Biochemist: The target is the BC1872 family protein from Brevibacillus fortis: MTEKQIIETLATKGMEWELGRHAGELFWFEKGLLKTKEKDWNPLQNIADAWQVVEKIKEQTHFFVLSYAEDNEKYAWQADFDDVSVQKIGTGMTVQEAICNAALKVVTLTKR

The starting nanobody, numbered sequentially rather than by an antibody scheme, is: EVQLVESGGGLVQAGGSLRLSCVASGILSRRDPVAWYRQPPGNERDWVATIIQDVAFSADSVKGRFTVSRDNAKNTLYLQMNSLEPEDTATYYCWDNNRNIWGQGTLVTVSS

Predicted complex (target, then binder):
């Protein structure tokens, strides 16, 4: 998935936001309420945006762990919203990447 | 076993400031998310602010007014609250994300 596809999936399936226009610009809306400009929200780059994803997803899973993994070659972040499934662990070189990758697995693997 | 103890709550006039402390009986990892939540009377707990690796960020409702910091030598997390409003009245909790450990809370009352 591209970065844009990840952001859009997390906004729609993760945050349950809808895309809409207001005053000629694109915005994300939550149940009709204006949240933020579409271009200004990026959880892959902005940790506060990523943490919004954390707070929303863990309302449903009741679990979130973020850890710094050490290996023989480099350090990496791991995020996990599900204490019973290793398939939903997200990793990345940044905290934001790990959060987004974990959240993406939750919303694509469990939404049926 | 790690325990978290909050302190510094009290009665304050609107527009005033308070600093809350959260002391851990064990070492708080800089890599683990440590957060402040609050529970207004009769309501659910709301996220306030989080710090990871000395990067702090907060909910929109308190952005610019509340600041999270830590003193690793004292194993203590702080919440600096400025420009307090009556709607900030709540019991404030410190939370260690990865251990899923809450403190007992400290009450903040903001009078008009």
């Amino acid at each position: 998935m591209t970065e844009k596809q990840i952001i859009e999936t997390l906004a729609t399936k993760g945050m349950e936001w809808e895309l809409g226009r207001h005053a000629g610009e694109l915005f994300w809306f939550e149940k009709g309420l204006l949240k933020t400009k579409e271009k200004d929200w990026n959880p892959l780059q902005n940790i506060a945006d990523a943490w919004q994803v954390v707070e929303k997803i863990k309302e449903q899973t009741h679990f979130f762990v973020l850890s710094y993994a050490e290996d023989n070659e480099k350090y990496a972040w791991q995020a996990d919203f599900d204490d019973v499934s290793v398939q939903k662990i997200g990793t990345g070189m940044t905290v934001q990447e790990a959060i987004c990758n974990a959240a993406l697995k939750v919303v694509t693997l469990t939404k049926r | 076993e790690v325990q978290l103890v909050e302190s510094g709550g009290g009665l304050v006039q609107a527009g005033g400031s308070l600093r809350l402390s959260c002391v851990a009986s064990g070492i708080l990892s800089r890599r683990d998310p440590v957060a402040w939540y609050r529970q207004p009377p009769g309501n659910e707990r709301d996220w306030v602010a989080t710090i990871i690796q000395d990067v702090a960020f907060s909910a929109d409702s308190v952005k610019g007014r509340f600041t999270v910091s830590r003193d690793n030598a004292k194993n203590t997390l702080y919440l600096q609250m400025n420009s307090l409003e009556p709607e900030d009245t709540a019991t404030y909790y410190c939370w260690d994300n990865n251990r899923n450990i809450w403190g007992q809370g400290t009450l903040v009352t903001v009078s008009s």

Structural biologist: All structures and binding outcomes here are computed, not measured in a lab.

Biochemist: Can you tell me whether N98S improves or worsens binding?

Structural biologist: Neither; the prediction looks neutral. N98, in CDR3, rests against target V65 and hydrogen-bonds to the backbone of L66. Serine makes no lasting contact, but the binder's N97 picks up a bond to that backbone, which may compensate. The starting design remains the parent.

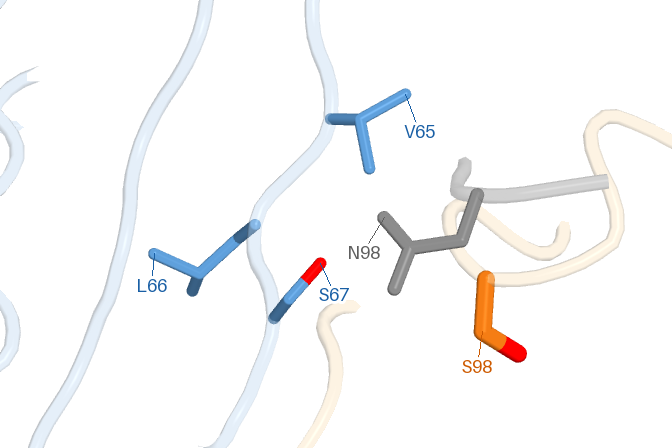
N98S near target V65, L66 and S67, with the old side chain gray, the new one orange and target residues blue. Only one of the repeated predictions is pictured each time, with dashes for its possible hydrogen bonds; the description keeps to bonds found in a majority of the models.

Biochemist: What does N97D do to complex formation?

Structural biologist: It is predicted to disfavour it strongly. N97, also in CDR3, hydrogen-bonds to the backbone of target F64, whereas the mutant has no reliable binding pose. Aspartate keeps the shape but lacks the amide's hydrogen-bond donor, which may be what that backbone needs.

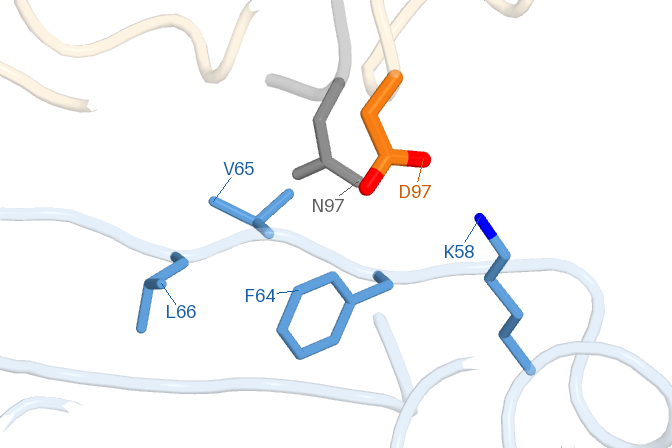
N97D with target K58, F64, V65 and L66.

Biochemist: Claim: the F57M mutant binds better than the parent. Agree or disagree?

Structural biologist: Disagree; it is predicted to bind worse. F57, in CDR2, lies against target I47, A48 and W51, and methionine reaches only the last two. The binder's I52 trades target L66 for I47, and its D60 gains a salt bridge to target K35, but N97 loses its bond to target F64. A flexible chain probably fills this helical patch less well than a flat ring.

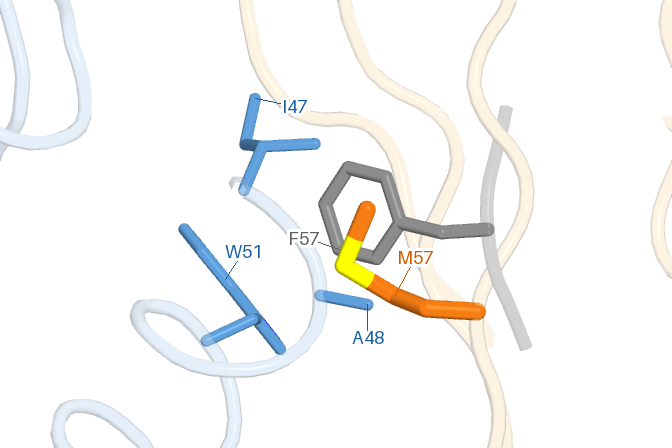
F57M beside target I47, A48 and W51.

Biochemist: Is P33K likely to gain or lose affinity?

Structural biologist: It is expected to lose a great deal. P33, in CDR1, nestles against target W51 and L66; with lysine, no convincing complex emerges. A long, charged side chain presumably suits that nonpolar spot poorly, and the loop also loses proline's rigidity.

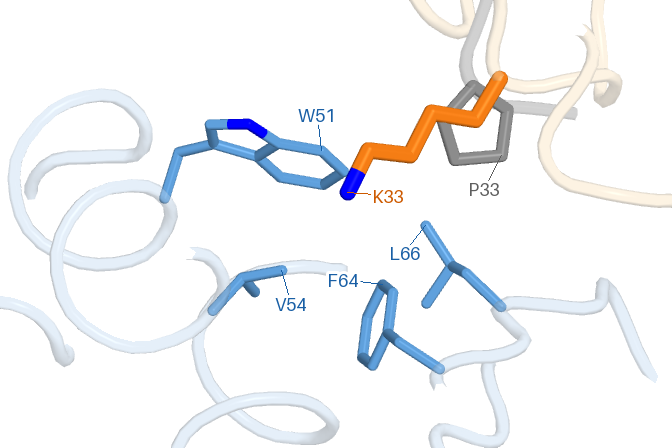
P33K laid onto the parent's pose, with target W51, V54, F64 and L66.

Biochemist: Is the F57L mutant going to bind worse?

Structural biologist: Yes, much worse, by prediction. The ring's contacts with target I47, A48 and W51 give way to an uncertain pose. Leucine is nonpolar too, so hydrophobicity alone seems insufficient.

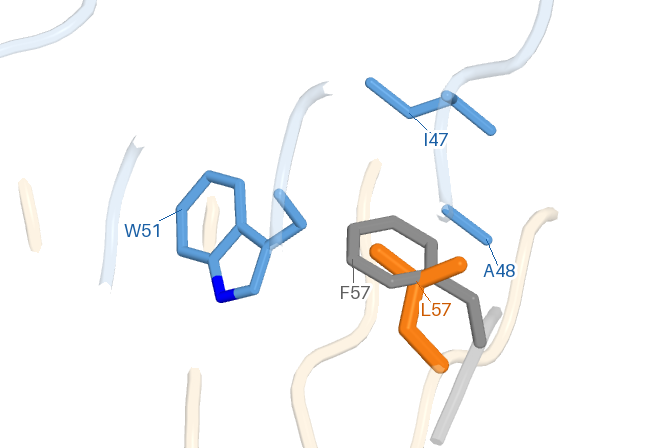
F57L with target I47, A48 and W51.

Biochemist: Does F57N favour or disfavour binding?

Structural biologist: It heavily disfavours predicted binding, and the nanobody finds no dependable placement. A small polar amide is probably a poor cover for the nonpolar patch that phenylalanine occupies.

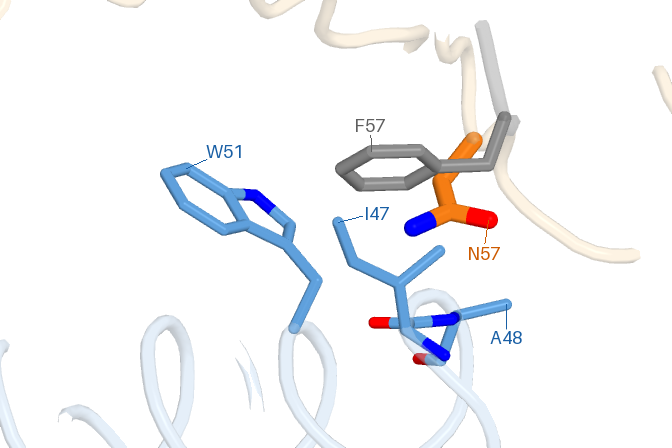
F57N laid onto the parent's pose, by target I47, A48 and W51.

Biochemist: Does T50Y improve or worsen binding?

Structural biologist: It worsens it greatly in the prediction. T50, in CDR2, both touches and hydrogen-bonds to target W51. The mutant has no trustworthy pose, plausibly because tyrosine is too bulky to sit so close to that tryptophan.

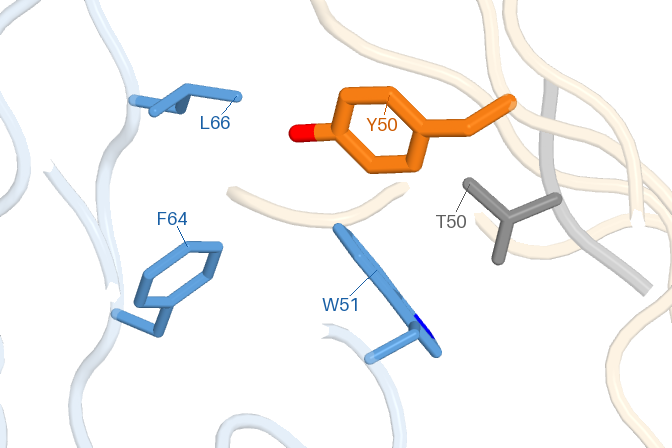
T50Y with target W51, F64 and L66.

Biochemist: Predict the effect of F57Y on complex formation.

Structural biologist: It is predicted to be strongly disfavoured, with no clear binding arrangement. Tyrosine adds only a hydroxyl to the ring lying on target I47, A48 and W51, so I infer that the site has little tolerance for extra length or polarity.

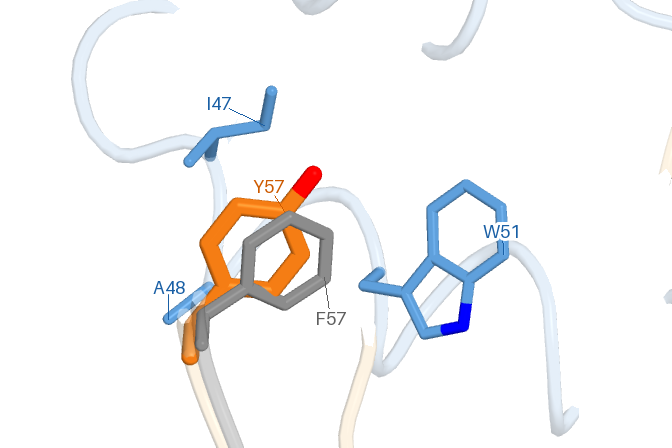
F57Y against target I47, A48 and W51.

Biochemist: Suppose I claim that Q53V makes a better binder. Do you agree?

Structural biologist: No; predicted binding is about equal, so the parent stays. Q53, in CDR2, leans on target W77, while the shorter valine has no consistent contact. Glutamine's contact apparently contributes little.

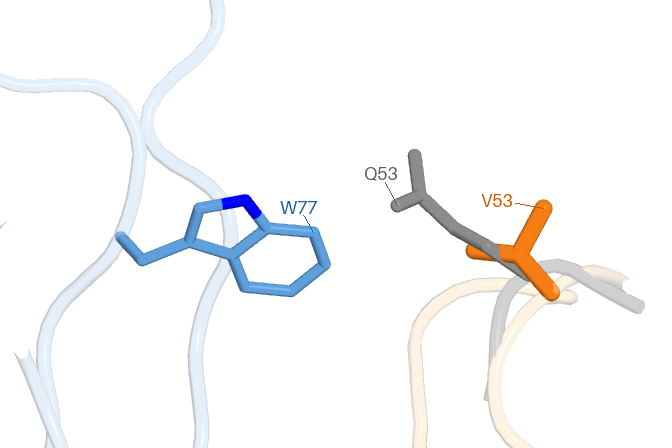
Q53V near target W77.

Biochemist: Assess whether N97Q gains or loses affinity.

Structural biologist: It is predicted to lose heavily, leaving no credible pose. Glutamine keeps the amide that bonds to the backbone of target F64 but carries it one carbon farther out. Taken with N97D, this suggests that both reach and chemistry matter.

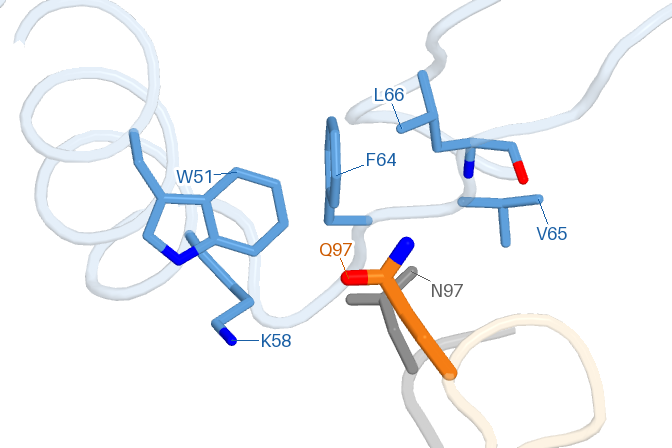
N97Q with target W51, K58, F64, V65 and L66.

Biochemist: Will the Q53E mutant bind worse?

Structural biologist: No, it is predicted to bind far better, and it becomes the parent. Glutamate lies against target W77 just as glutamine does, and the binder's V55 now meets target I47. That extra nonpolar contact may help, but no salt bridge appears for E53, and the contacts don't explain so large a gain.

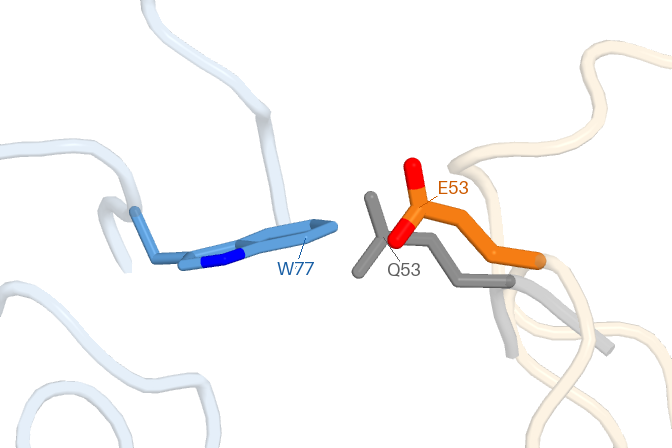
Q53E beside target W77.

Biochemist: Comment on whether R31L favours binding.

Structural biologist: It disfavours it in the model. In this parent, R31 of CDR1 lies against target Y68 and W77 and forms a salt bridge with E70. Leucine retains only Y68, probably because it has neither arginine's reach nor its charge.

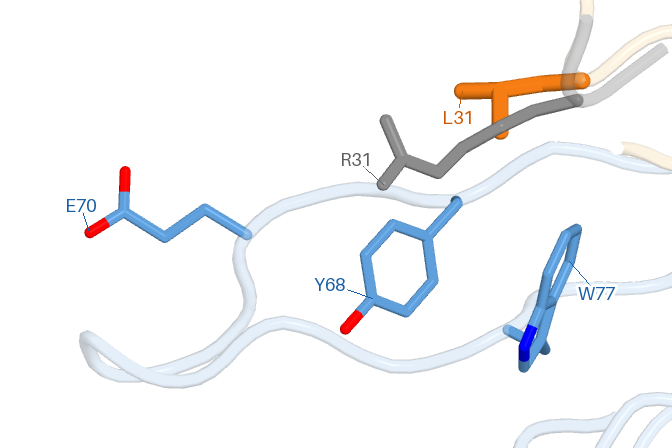
R31L with target Y68, E70 and W77.

Biochemist: With E53 in place, does F57Y improve or worsen binding?

Structural biologist: It sharply worsens predicted binding. Phenylalanine still covers target I47, A48 and W51 in the parent, and tyrosine again leaves the pose unresolved. E53 doesn't appear to make the hydroxyl any more acceptable.

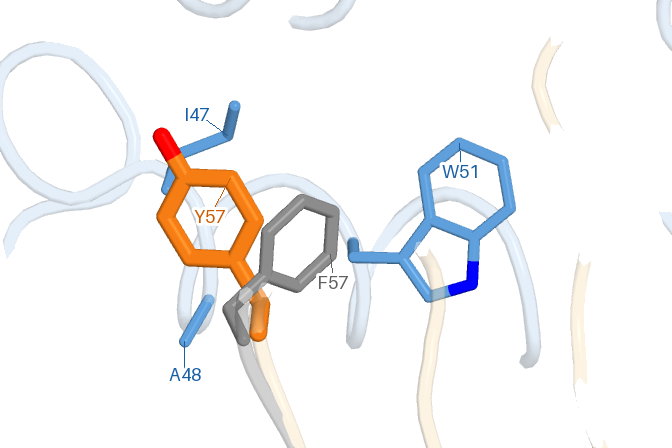
F57Y laid onto the parent's pose, with target I47, A48 and W51.

Biochemist: How does D32V affect complex formation?

Structural biologist: The complex is predicted to be disfavoured. D32, in CDR1, only grazes target L66. Valine makes no stable contact, and the binder's V55 comes away from target I47. The short, branched residue may disturb the loop while offering nothing in return.

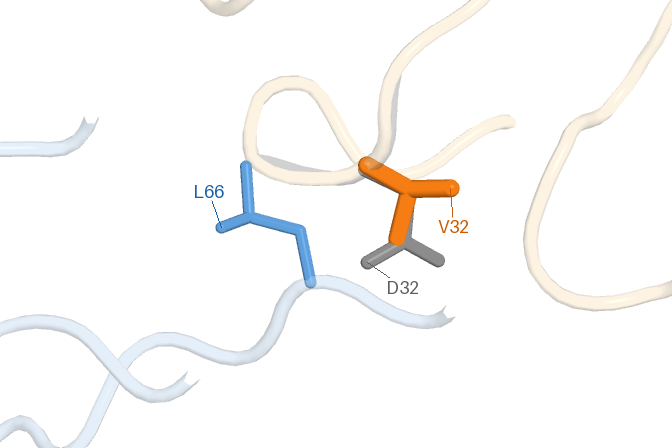
D32V near target L66.

Biochemist: Claim: the D32R mutant beats the parent. Agree or disagree?

Structural biologist: Agree; it is predicted to bind better and becomes the new parent. Where aspartate only brushes target L66, arginine hydrogen-bonds to its backbone and lies along L66 and S67. Its length and hydrogen-bond donors probably let it engage this strand as valine cannot.

Elsewhere, the binder's N97 adds a bond to the L66 backbone and its W95 meets target W51. There are apparent costs too: binder R31 leaves target W77, T50 loses its hydrogen bond to target W51, N98 leaves target V65, and framework E44 approaches the like-charged target E59.

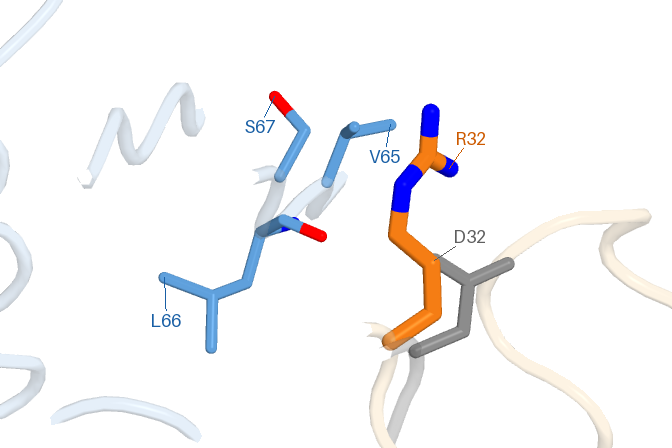
D32R with target V65, L66 and S67.

Biochemist: With both R32 and E53 present, is F57M likely to gain or lose affinity?

Structural biologist: It is expected to lose a lot. The pose shifts, and methionine lands on target H22 and L34, away from phenylalanine's patch at I47, A48 and W51. The binder's Y37 stops packing against target E55, and its I52 leaves target W77. The E44–E59 pairing of like charges also disappears, without rescuing the result. The ring seems to anchor the whole orientation.

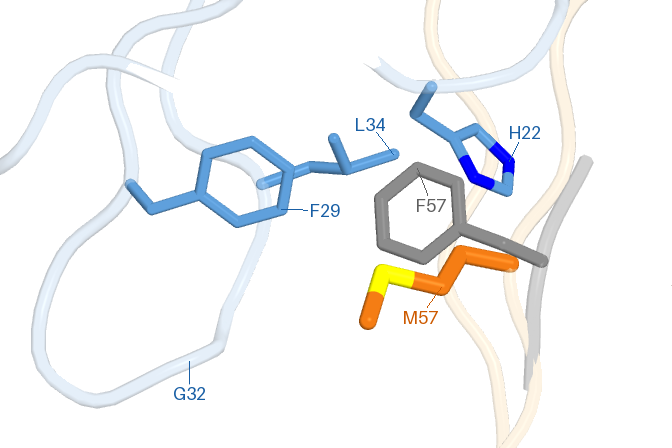
F57M with the old binder laid onto the new pose, near target H22, F29, G32 and L34.

Biochemist: Which design is best overall?

Structural biologist: The one carrying Q53E and D32R, which has a confidently modelled interface and far better predicted binding than the start: EVQLVESGGGLVQAGGSLRLSCVASGILSRRRPVAWYRQPPGNERDWVATIIEDVAFSADSVKGRFTVSRDNAKNTLYLQMNSLEPEDTATYYCWDNNRNIWGQGTLVTVSS

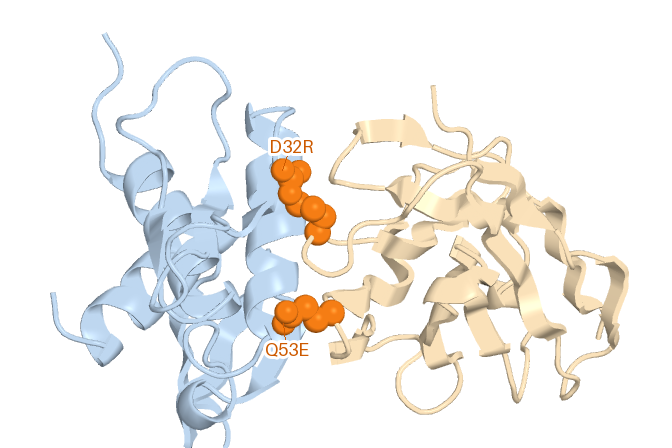
The final complex, with the target pale blue, the binder pale orange and the side chains that differ from the start as orange spheres.

Biochemist: What does this target want from a binder?

Structural biologist: The predictions favour close, nonpolar packing around target W51. The binder supplies it with phenylalanine at 57, which also covers target I47 and A48, proline at 33 and a small threonine at 50. Its W47 and W95 also touch that tryptophan, and its Y37 hydrogen-bonds to target E55 and K58, though those three positions are untested.

Along the target's F64 to S67 stretch, they favour backbone hydrogen bonds from side chains of suitable length: asparagine at binder position 97 and arginine at 32. Near target Y68 and W77, they prefer arginine at 31 and glutamate at 53, while position 98 tolerates serine.

They argue against methionine, leucine, asparagine or tyrosine at 57, lysine at 33, a bulky ring at 50, an acid or longer amide at 97, and shorter nonpolar side chains at 31 or 32.